Client: This site mixes exposed aromatic rings with acidic and basic side chains. How does a nanobody cover the greasy parts while satisfying the charges around them?

The target is a Maribacter two-component system response regulator: MRTNKALNTIVVEDSETQRAIISKLADDNPNLNLLGVYKNGILALNGIRKSKVDLVLLDIEMPIVSGFDLLESLEKPPQIILISTKADYAFKAFDYDIIDYLQKPLDKARFTLAIDRAVSKQQDLIGIKEQKDFVYVTVNLQKKKVFLNTIKWIEALGDYIKLVTSEGNFLVLSTMKAFLNRMPENKFVRIHKSFIVNVSKVDNWSSSKVEIDGTKLPMSRLRKDELEKILIVN

The starting nanobody is: QVQLQESGGGLVQAGGSLRLSCAASAAIFIIDVMGWYRQAPGKERAAAAAAFGGGNTVAADSVKGRFTISRDNAKNTVYLQMNSLKPEDTAVYYCAAAVFALGSRRYWGQGTQVTVSS

In silico complex, binder last:
Amino acid sequence: MRTNKALNTIVVEDSETQRAIISKLADDNPNLNLLGVYKNGILALNGIRKSKVDLVLLDIEMPIVSGFDLLESLEKPPQIILISTKADYAFKAFDYDIIDYLQKPLDKARFTLAIDRAVSKQQDLIGIKEQKDFVYVTVNLQKKKVFLNTIKWIEALGDYIKLVTSEGNFLVLSTMKAFLNRMPENKFVRIHKSFIVNVSKVDNWSSSKVEIDGTKLPMSRLRKDELEKILIVN
Amino acid sequence: QVQLQESGGGLVQAGGSLRLSCAASAAIFIIDVMGWYRQAPGKERAAAAAAFGGGNTVAADSVKGRFTISRDNAKNTVYLQMNSLKPEDTAVYYCAAAVFALGSRRYWGQGTQVTVSS
Repeated sequence: MRTNKALNTIVVEDSETQRAIISKLADDNPNLNLLGVYKNGILALNGIRKSKVDLVLLDIEMPIVSGFDLLESLEKPPQIILISTKADYAFKAFDYDIIDYLQKPLDKARFTLAIDRAVSKQQDLIGIKEQKDFVYVTVNLQKKKVFLNTIKWIEALGDYIKLVTSEGNFLVLSTMKAFLNRMPENKFVRIHKSFIVNVSKVDNWSSSKVEIDGTKLPMSRLRKDELEKILIVN
Repeated sequence: QVQLQESGGGLVQAGGSLRLSCAASAAIFIIDVMGWYRQAPGKERAAAAAAFGGGNTVAADSVKGRFTISRDNAKNTVYLQMNSLKPEDTAVYYCAAAVFALGSRRYWGQGTQVTVSS
């Protein structure tokens, strides 16, 4: 039985026997929607281009570098779980976005835990793409739903961003660029290296400042035109 | 800002043991991968061990059976138990961490010296 949050998943494995084993584990997991099973990376890439893939279960005995280079060129690369008998390939997690490593022979309990983790991370990525009016963020090791219309502005703080909202301030591990890319178009604008504003919350602006709820935020000269285009359009 | 603080290095005789630890300070979330690299004198930095947030671990062939990595996800802390140490294990040991969502980031510690005397 699949959930509404099932990950669109492919399996890539050149061994016929291992393809069957991995495919059964994936097909039996209610959090996965198994779209395809491929014997090599070229066939897998063609499959990814035909449909929206969220997760790749990748057997590492294939040429990993060429497969990773191709996947990284995609506009929205999928999450990757490596499966292998060779543990040394797990160190590729520091070079590529590999969210988990599963050693053969596969253990159903470990497989399930890896999939649960992939589901959780995917929810962090989906908010904008499903056109929802909120995003999930991780605060104090717990998921929190934050409605976009409560966000006033976003402020850079080192490795964190601070979401300044009507319901409180939340620290989120993200870059300004990454978080802005999750937002609906024309709803949030970066006005400064350290500030993104919710356009609907802007009270006033000038050549160097944006005002929200009595707070004046600096705006760089290079970003003034972007804000005005969005405020004037419509 | 997330910073990695290593501890537990030092001088030990061959056959002895050390336990390294590395805590991700200011982190309030689970880091996806934590691990240890080492750099012996005159060598390039090489992977020693890694632990994933889902619980799986890996050790490089050169230390398999002697080094055991573990992690405490609640504390964002990783440990390296090093047993049966040899002079060739002498190196600076670096903690490494990676976070892979929302603008992936990678972090390195400043390193801790491990010296194994014969």

Consultant: It begins by surrounding target F91 and F94 with nonpolar side chains, while binder D32 and R106 form salt bridges. These structures and all the binding outcomes are predictions, with no experiments behind them. Numbering is sequential along each chain, and each design modifies the best binder so far, the parent sequence.

Client: Binder I28 has no steady contact, and G54 grazes target L113 and R117. Where does I28M with G54R stand relative to the parent sequence?

Consultant: Far behind in predicted binding, with no reliable pose. Arginine may crowd or repel target R117, though its effect cannot be separated from the methionine's.

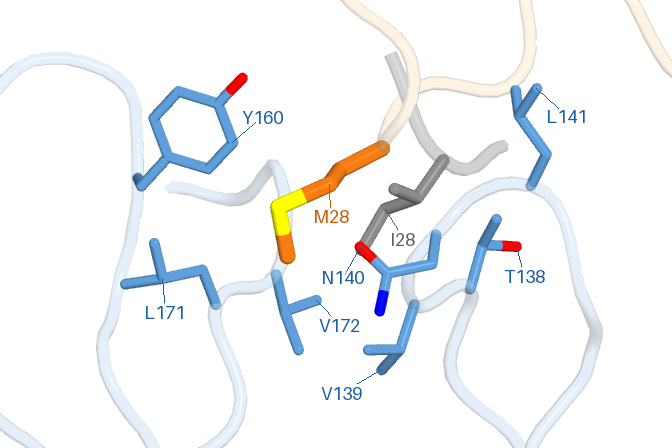
I28M is shown with target residues including T138, Y160 and L171, with the old side chain gray, the new one orange and the target blue. These views use one predicted model apiece and draw its polar contacts as dashes; the text goes by what most predictions agree on, which may be fewer bonds.

Client: What's the verdict on G54E, at that same glycine, with L102W, whose leucine brushes target L125?

Consultant: Unfavorable: much weaker predicted binding, and no convincing placement. Either charge at binder position 54 has now accompanied a loss, so size may matter, although the tryptophan could also be responsible.

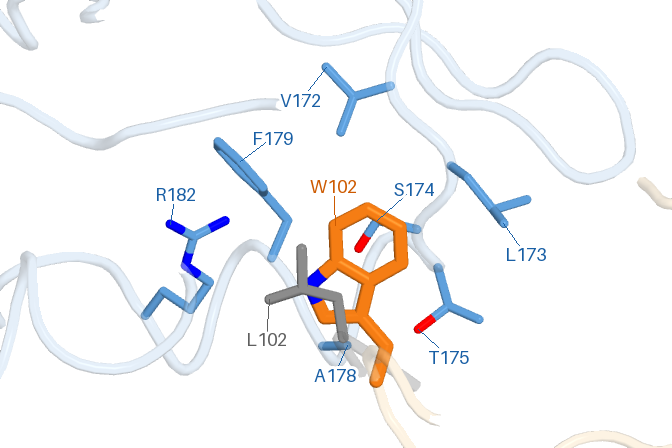
L102W, laid onto the parent's pose, is shown with target L173, F179 and R182.

Client: Binder F29 has no steady partner, and A101 just reaches target K121. Is binding better after F29Y and A101L?

Consultant: Not better; it is predicted to be about unchanged. Y29 meets target I128, and L101 lies against target K121, D124, L125 and I128. The added contacts bring no evident benefit, and neither substitution is kept.

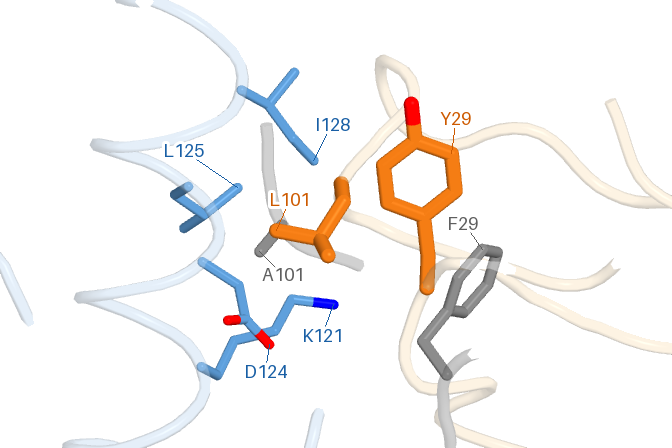
F29Y and A101L are shown with target K121, D124, L125 and I128, the parent laid onto the new pose.

Client: Binder N56 rests on target Y101 and hydrogen-bonds to its backbone, while Y107 has no lasting contact. Does N56D with Y107A lose affinity?

Consultant: No, predicted affinity is roughly preserved. D56 trades the target Y101 contacts for a salt bridge to target R110, and binder R106 loses its bond to the target F94 backbone. Gains and losses may cancel. The parent sequence stays.

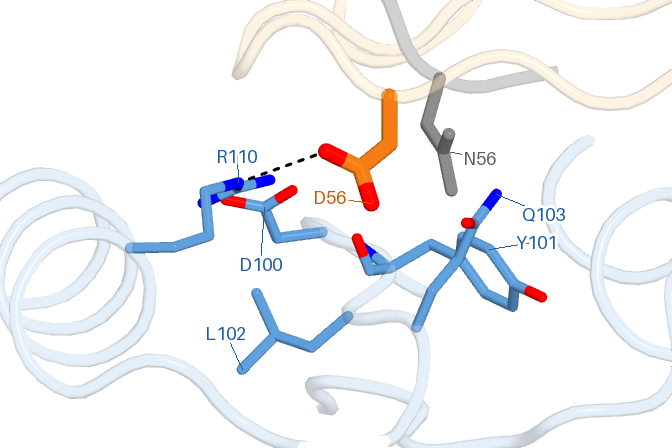
N56D is shown with target D100, Y101 and R110.

Client: Would G54S and N56S, replacing the lightly touching glycine and that backbone-bonded asparagine, be a step backward?

Consultant: No, a predicted step forward, and both are carried on. S54 hydrogen-bonds to target D100. S56 preserves the contacts with target Y101 and adds a bond to target R110. Small, neutral hydroxyls probably suit this patch of mixed charges because they can both donate and accept hydrogen bonds.

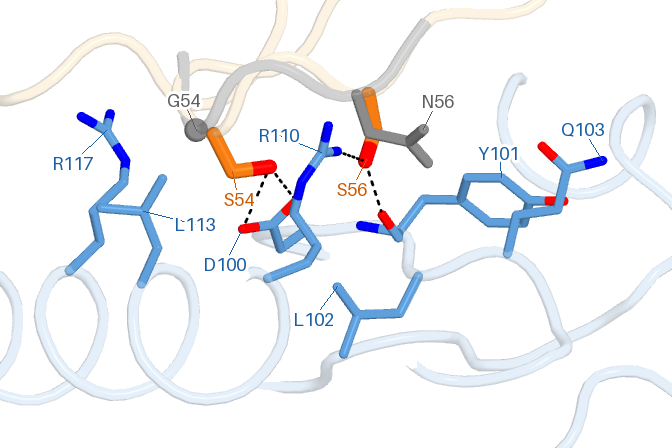
G54S and N56S are shown with target D100, Y101, R110 and R117.

Client: Binder F29 now touches target I128, and I30 contacts target K121, bonding through its own backbone. V33 meets target A93 and F94, and A50 target F91 and F94. Where does a design with F29M, I30L, V33S and A50L stand?

Consultant: Ahead in predicted binding, so all four join the parent sequence. M29 has no steady contact, L30 keeps the backbone bond, S33 touches target F94, and L50 meets both target rings. Binder S104 gains packing against target D97, while binder F52 leaves target A93. Leucine may cover the rings better than alanine, but its contribution is not isolated.

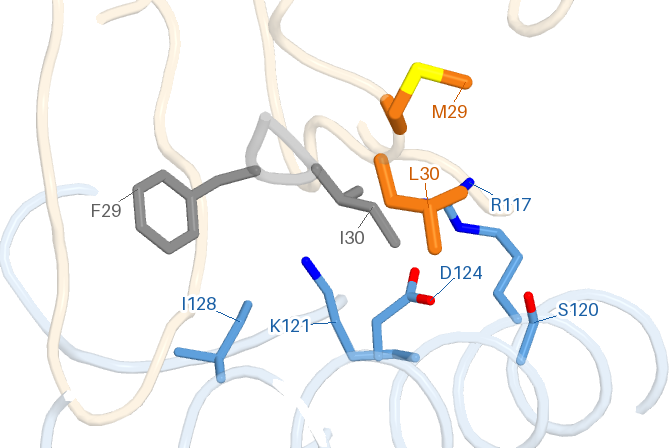
I30L and F29M are shown with target R117, K121 and I128.

Client: Binder D32 touches target I99 and pairs with R117 and K121. Binder R106 lies against target F94 and D95, bonding to both backbones. What's the verdict on D32W with R106K?

Consultant: Unfavorable: far weaker modelled binding, in a shifted pose. W32 still touches target I99 but forms no salt bridges, and K106 loses the bond to target F94. Backbone bonds from binder L30 and I31 also go. Removing the acid while shortening the hydrogen-bond network plausibly loosens two anchors.

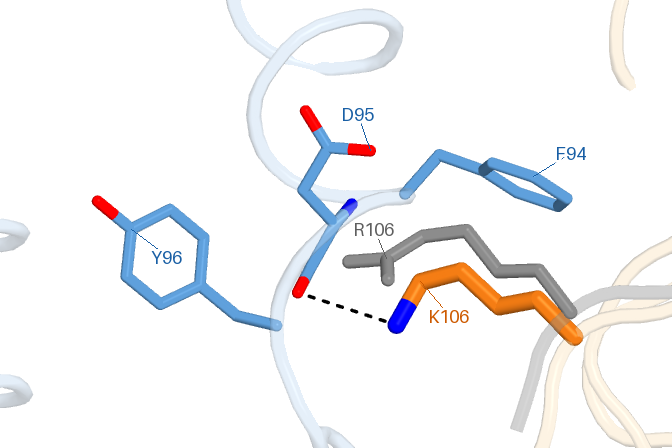
R106K is shown with target F94, D95 and Y96, the parent laid onto the new pose.

Client: Binder I28 still lacks a steady partner, and L102 rests on target I128. Is binding better after I28T and L102T?

Consultant: Better, yes, by a large predicted margin, and both are kept. T28 only grazes target D124, and T102 target L125, but binder M29 now settles against target K121, L125 and I128. The smaller, more polar side chains may help indirectly, letting methionine reach that helix.

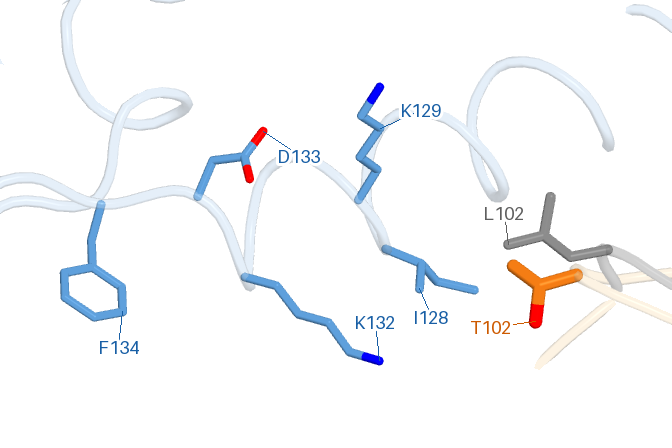
L102T is shown with target I128, K129, K132 and F134.

Client: Binder S54 bonds to target D100 and R110, V58 contacts target A87, A90 and F91, and A98 meets target F94. Binder F100 touches target Q79, D97, I99 and L125. Does combining S54D, V58Y, A98I and F100L lose affinity?

Consultant: Yes, predicted affinity falls sharply, and no dependable pose emerges. Aspartate may repel target D100, and the larger residues at 58 and 98 may crowd the target's rings, but the causes are entangled.

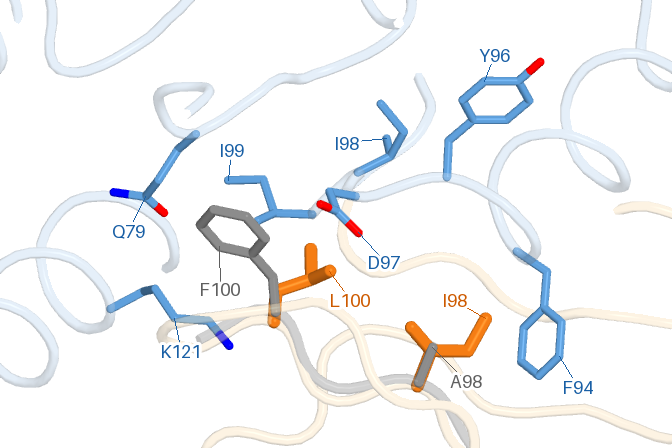
F100L and A98I, laid onto the parent's pose, are shown with target Q79, F94, D97 and I99.

Client: Binder L30 leans on target R117 and bonds to K121, while G53 skims target D100, L113 and R117. Binder A98 and R106 both meet target F94. Would L30E, G53K, A98I and R106D be a step backward?

Consultant: Yes, predicted binding worsens greatly, leaving the placement uncertain. Among several possible causes, aspartate cannot replace arginine as a donor to backbone carbonyls, and it would bring negative charge near target D95 and D97.

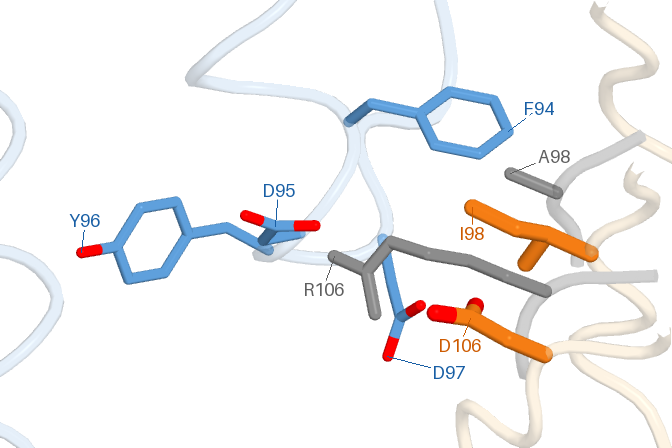
R106D and A98I are shown with target F94, D95, Y96 and D97.

Client: Binder L30 has those contacts with target R117 and K121, and S33 now only brushes target F94. Where does L30H with S33L stand?

Consultant: Far behind the parent sequence, as modelled. The pose moves, L33 contacts target A90 and F94, and H30 scarcely reaches target R117. Binder D32 gains a salt bridge to that arginine but approaches the like-charged target D100, and binder M29 loses its helix contacts. The added packing seems to come at the cost of the loop's fit.

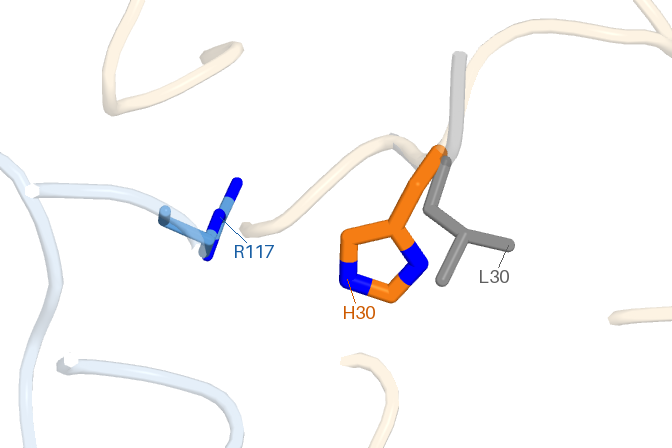
L30H is shown with target R117, the parent laid onto the new pose.

Client: What's the verdict on L30W, at the same leucine, with G55A, where the glycine backbone bonds to target R110?

Consultant: Unfavorable: much weaker computed binding. W30 spreads over target R117, S120 and K121, and binder S33 gains packing with target F94. However, the backbone bonds from binder positions 30 and 55 disappear, and M29 again loses its helix contacts. Extra bulk probably displaces one or both loops.

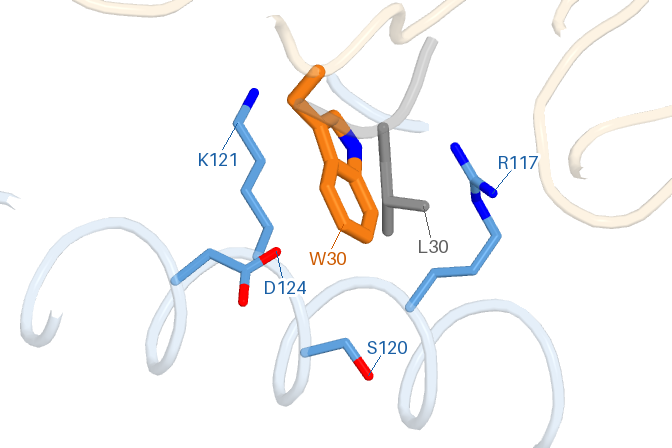
L30W is shown with target R117, S120, K121 and D124.

Client: Binder F52 covers target A90, A93, D100 and Y101. Binder S54, S56 and R106 have hydrogen bonds to target D100, Y101 and F94, respectively. Is binding better after F52I, S54D, S56T and R106W?

Consultant: No, it is predicted to be far worse, with no trustworthy pose. Losing the flat ring at 52 or the arginine's donors could explain that, as could placing an acid beside target D100.

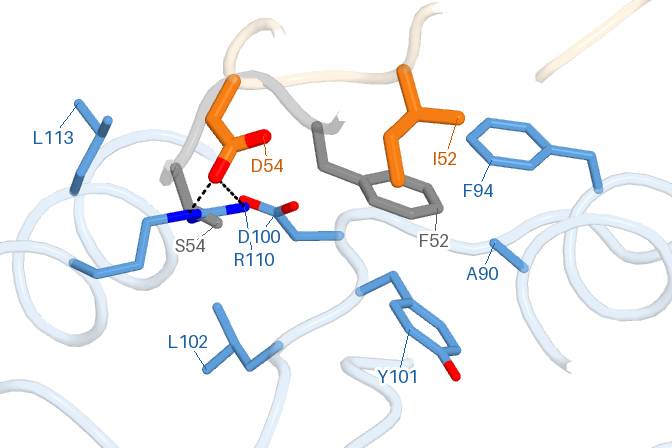
S54D and F52I are shown with target A90, D100, Y101 and R110.

Client: Binder L30 sits against target R117, and S54 touches target A114 besides bonding to D100 and R110. Does L30I with S54D lose affinity?

Consultant: Yes, a great deal is expected to be lost, and the pose is unresolved. Every design with a charge at binder position 54 has fared badly, which suggests a neutral residue fits best. Still, isoleucine's branching close to the backbone could contribute here.

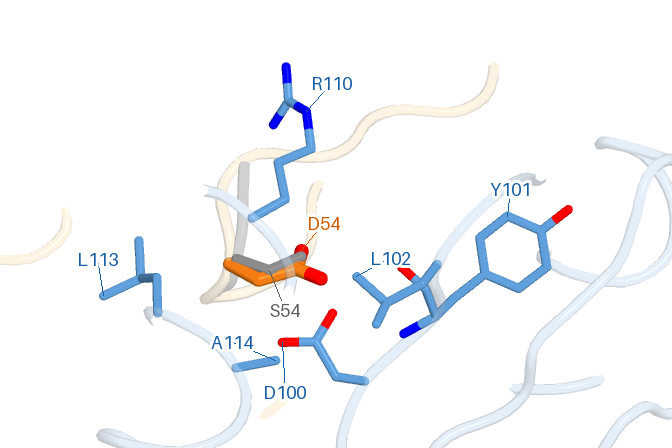
S54D, laid onto the parent's pose, is shown with target D100, R110 and A114.

Client: Binder S33, L50 and V58 line the patch around target F91 and F94, and S56 bonds to target Y101. Would S33I, L50W, S56P and V58E be a step backward?

Consultant: Yes, a long one in the predictions, with no credible bound arrangement. Proline removes the hydroxyl, tryptophan may overfill the space, and glutamate would put charge against a nonpolar surface near target D88. Any of these could matter.

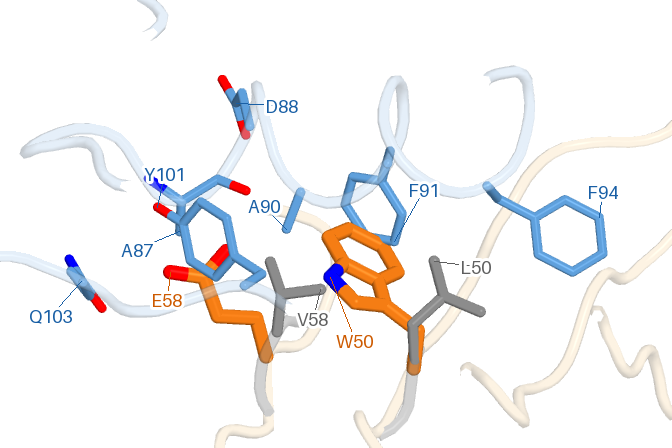
V58E and L50W, laid onto the parent's pose, are shown with target D88, F91 and F94.

Client: Binder D32 pairs with target K121, S33 skims target F94, and S56 and R106 bond to the target backbone. Where does a design with D32E, S33V, S56A and R106K stand?

Consultant: Far behind in predicted binding. E32 retains the salt bridge and V33 contacts target F94, but A56 loses the bond to target Y101, and K106 the one to target D95. Binder L50 also leaves target F94, and S104 stops bonding to target D97. Several modest changes probably add up through lost hydrogen bonds.

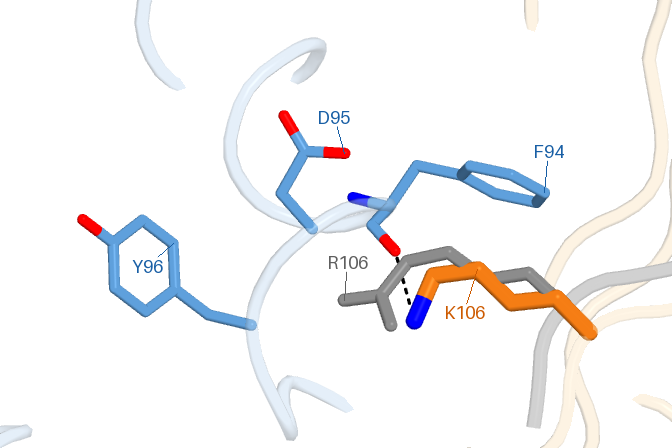
R106K is shown with target F94, D95 and Y96.

Client: Binder G53 lightly touches target D100, L113 and R117, and A101 grazes target L125. What's the verdict on G53L with A101D?

Consultant: Unfavorable: weaker predicted binding. L53 rests on target R117, while D101 still only grazes target L125. Binder F52 trades target A93 for I99, and S56 gains a bond to target D100, but binder L30 and I31 lose their backbone bonds to target K121 and R117. The leucine may nudge that neighboring loop away, though the aspartate's role is unclear.

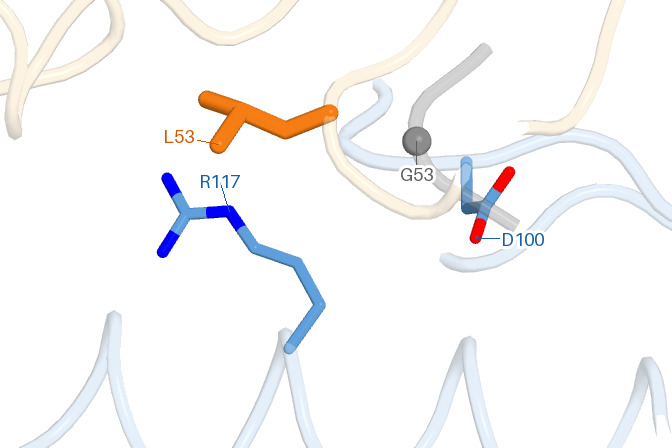
G53L is shown with target D100 and R117.

Client: Which design comes out best overall?

Consultant: The one carrying I28T, F29M, I30L, V33S, A50L, G54S, N56S and L102T. It has a confidently modelled interface and is predicted to bind far better than the start.

Its sequence is: QVQLQESGGGLVQAGGSLRLSCAASAATMLIDSMGWYRQAPGKERAAAALAFGSGSTVAADSVKGRFTISRDNAKNTVYLQMNSLKPEDTAVYYCAAAVFATGSRRYWGQGTQVTVSS

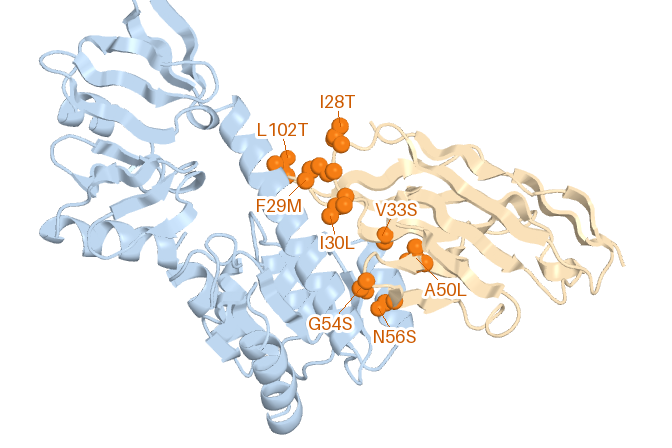
The whole final complex is shown with the target pale blue, the binder pale orange and the side chains that differ from the start as orange spheres.

Client: So what does this target want from a binder?

Consultant: The predictions favor a nonpolar cover over target F91 and F94, built from binder Y37, A47, L50, V58, A60, A96, A98 and W108, with aromatic F52 and F100 alongside. Around it, they favor small hydroxyls at binder 54 and 56 for target D100 and Y101, an acid at 32 for target K121, and arginine at 106 for the target F94 and D95 backbone.

Along the target helix from R117 to I128, they favor flexible M29, leucine at 30 and intact backbone bonds from binder 30 and 31, with threonines at 28 and 102. They lean against charge at binder 54, enlarging G53 or G55, bulk at 33 or 98, and rings at 30. Since these substitutions come in groups, each preference is an inference, but added packing repeatedly fails to compensate when hydrogen bonds involving the backbone are lost.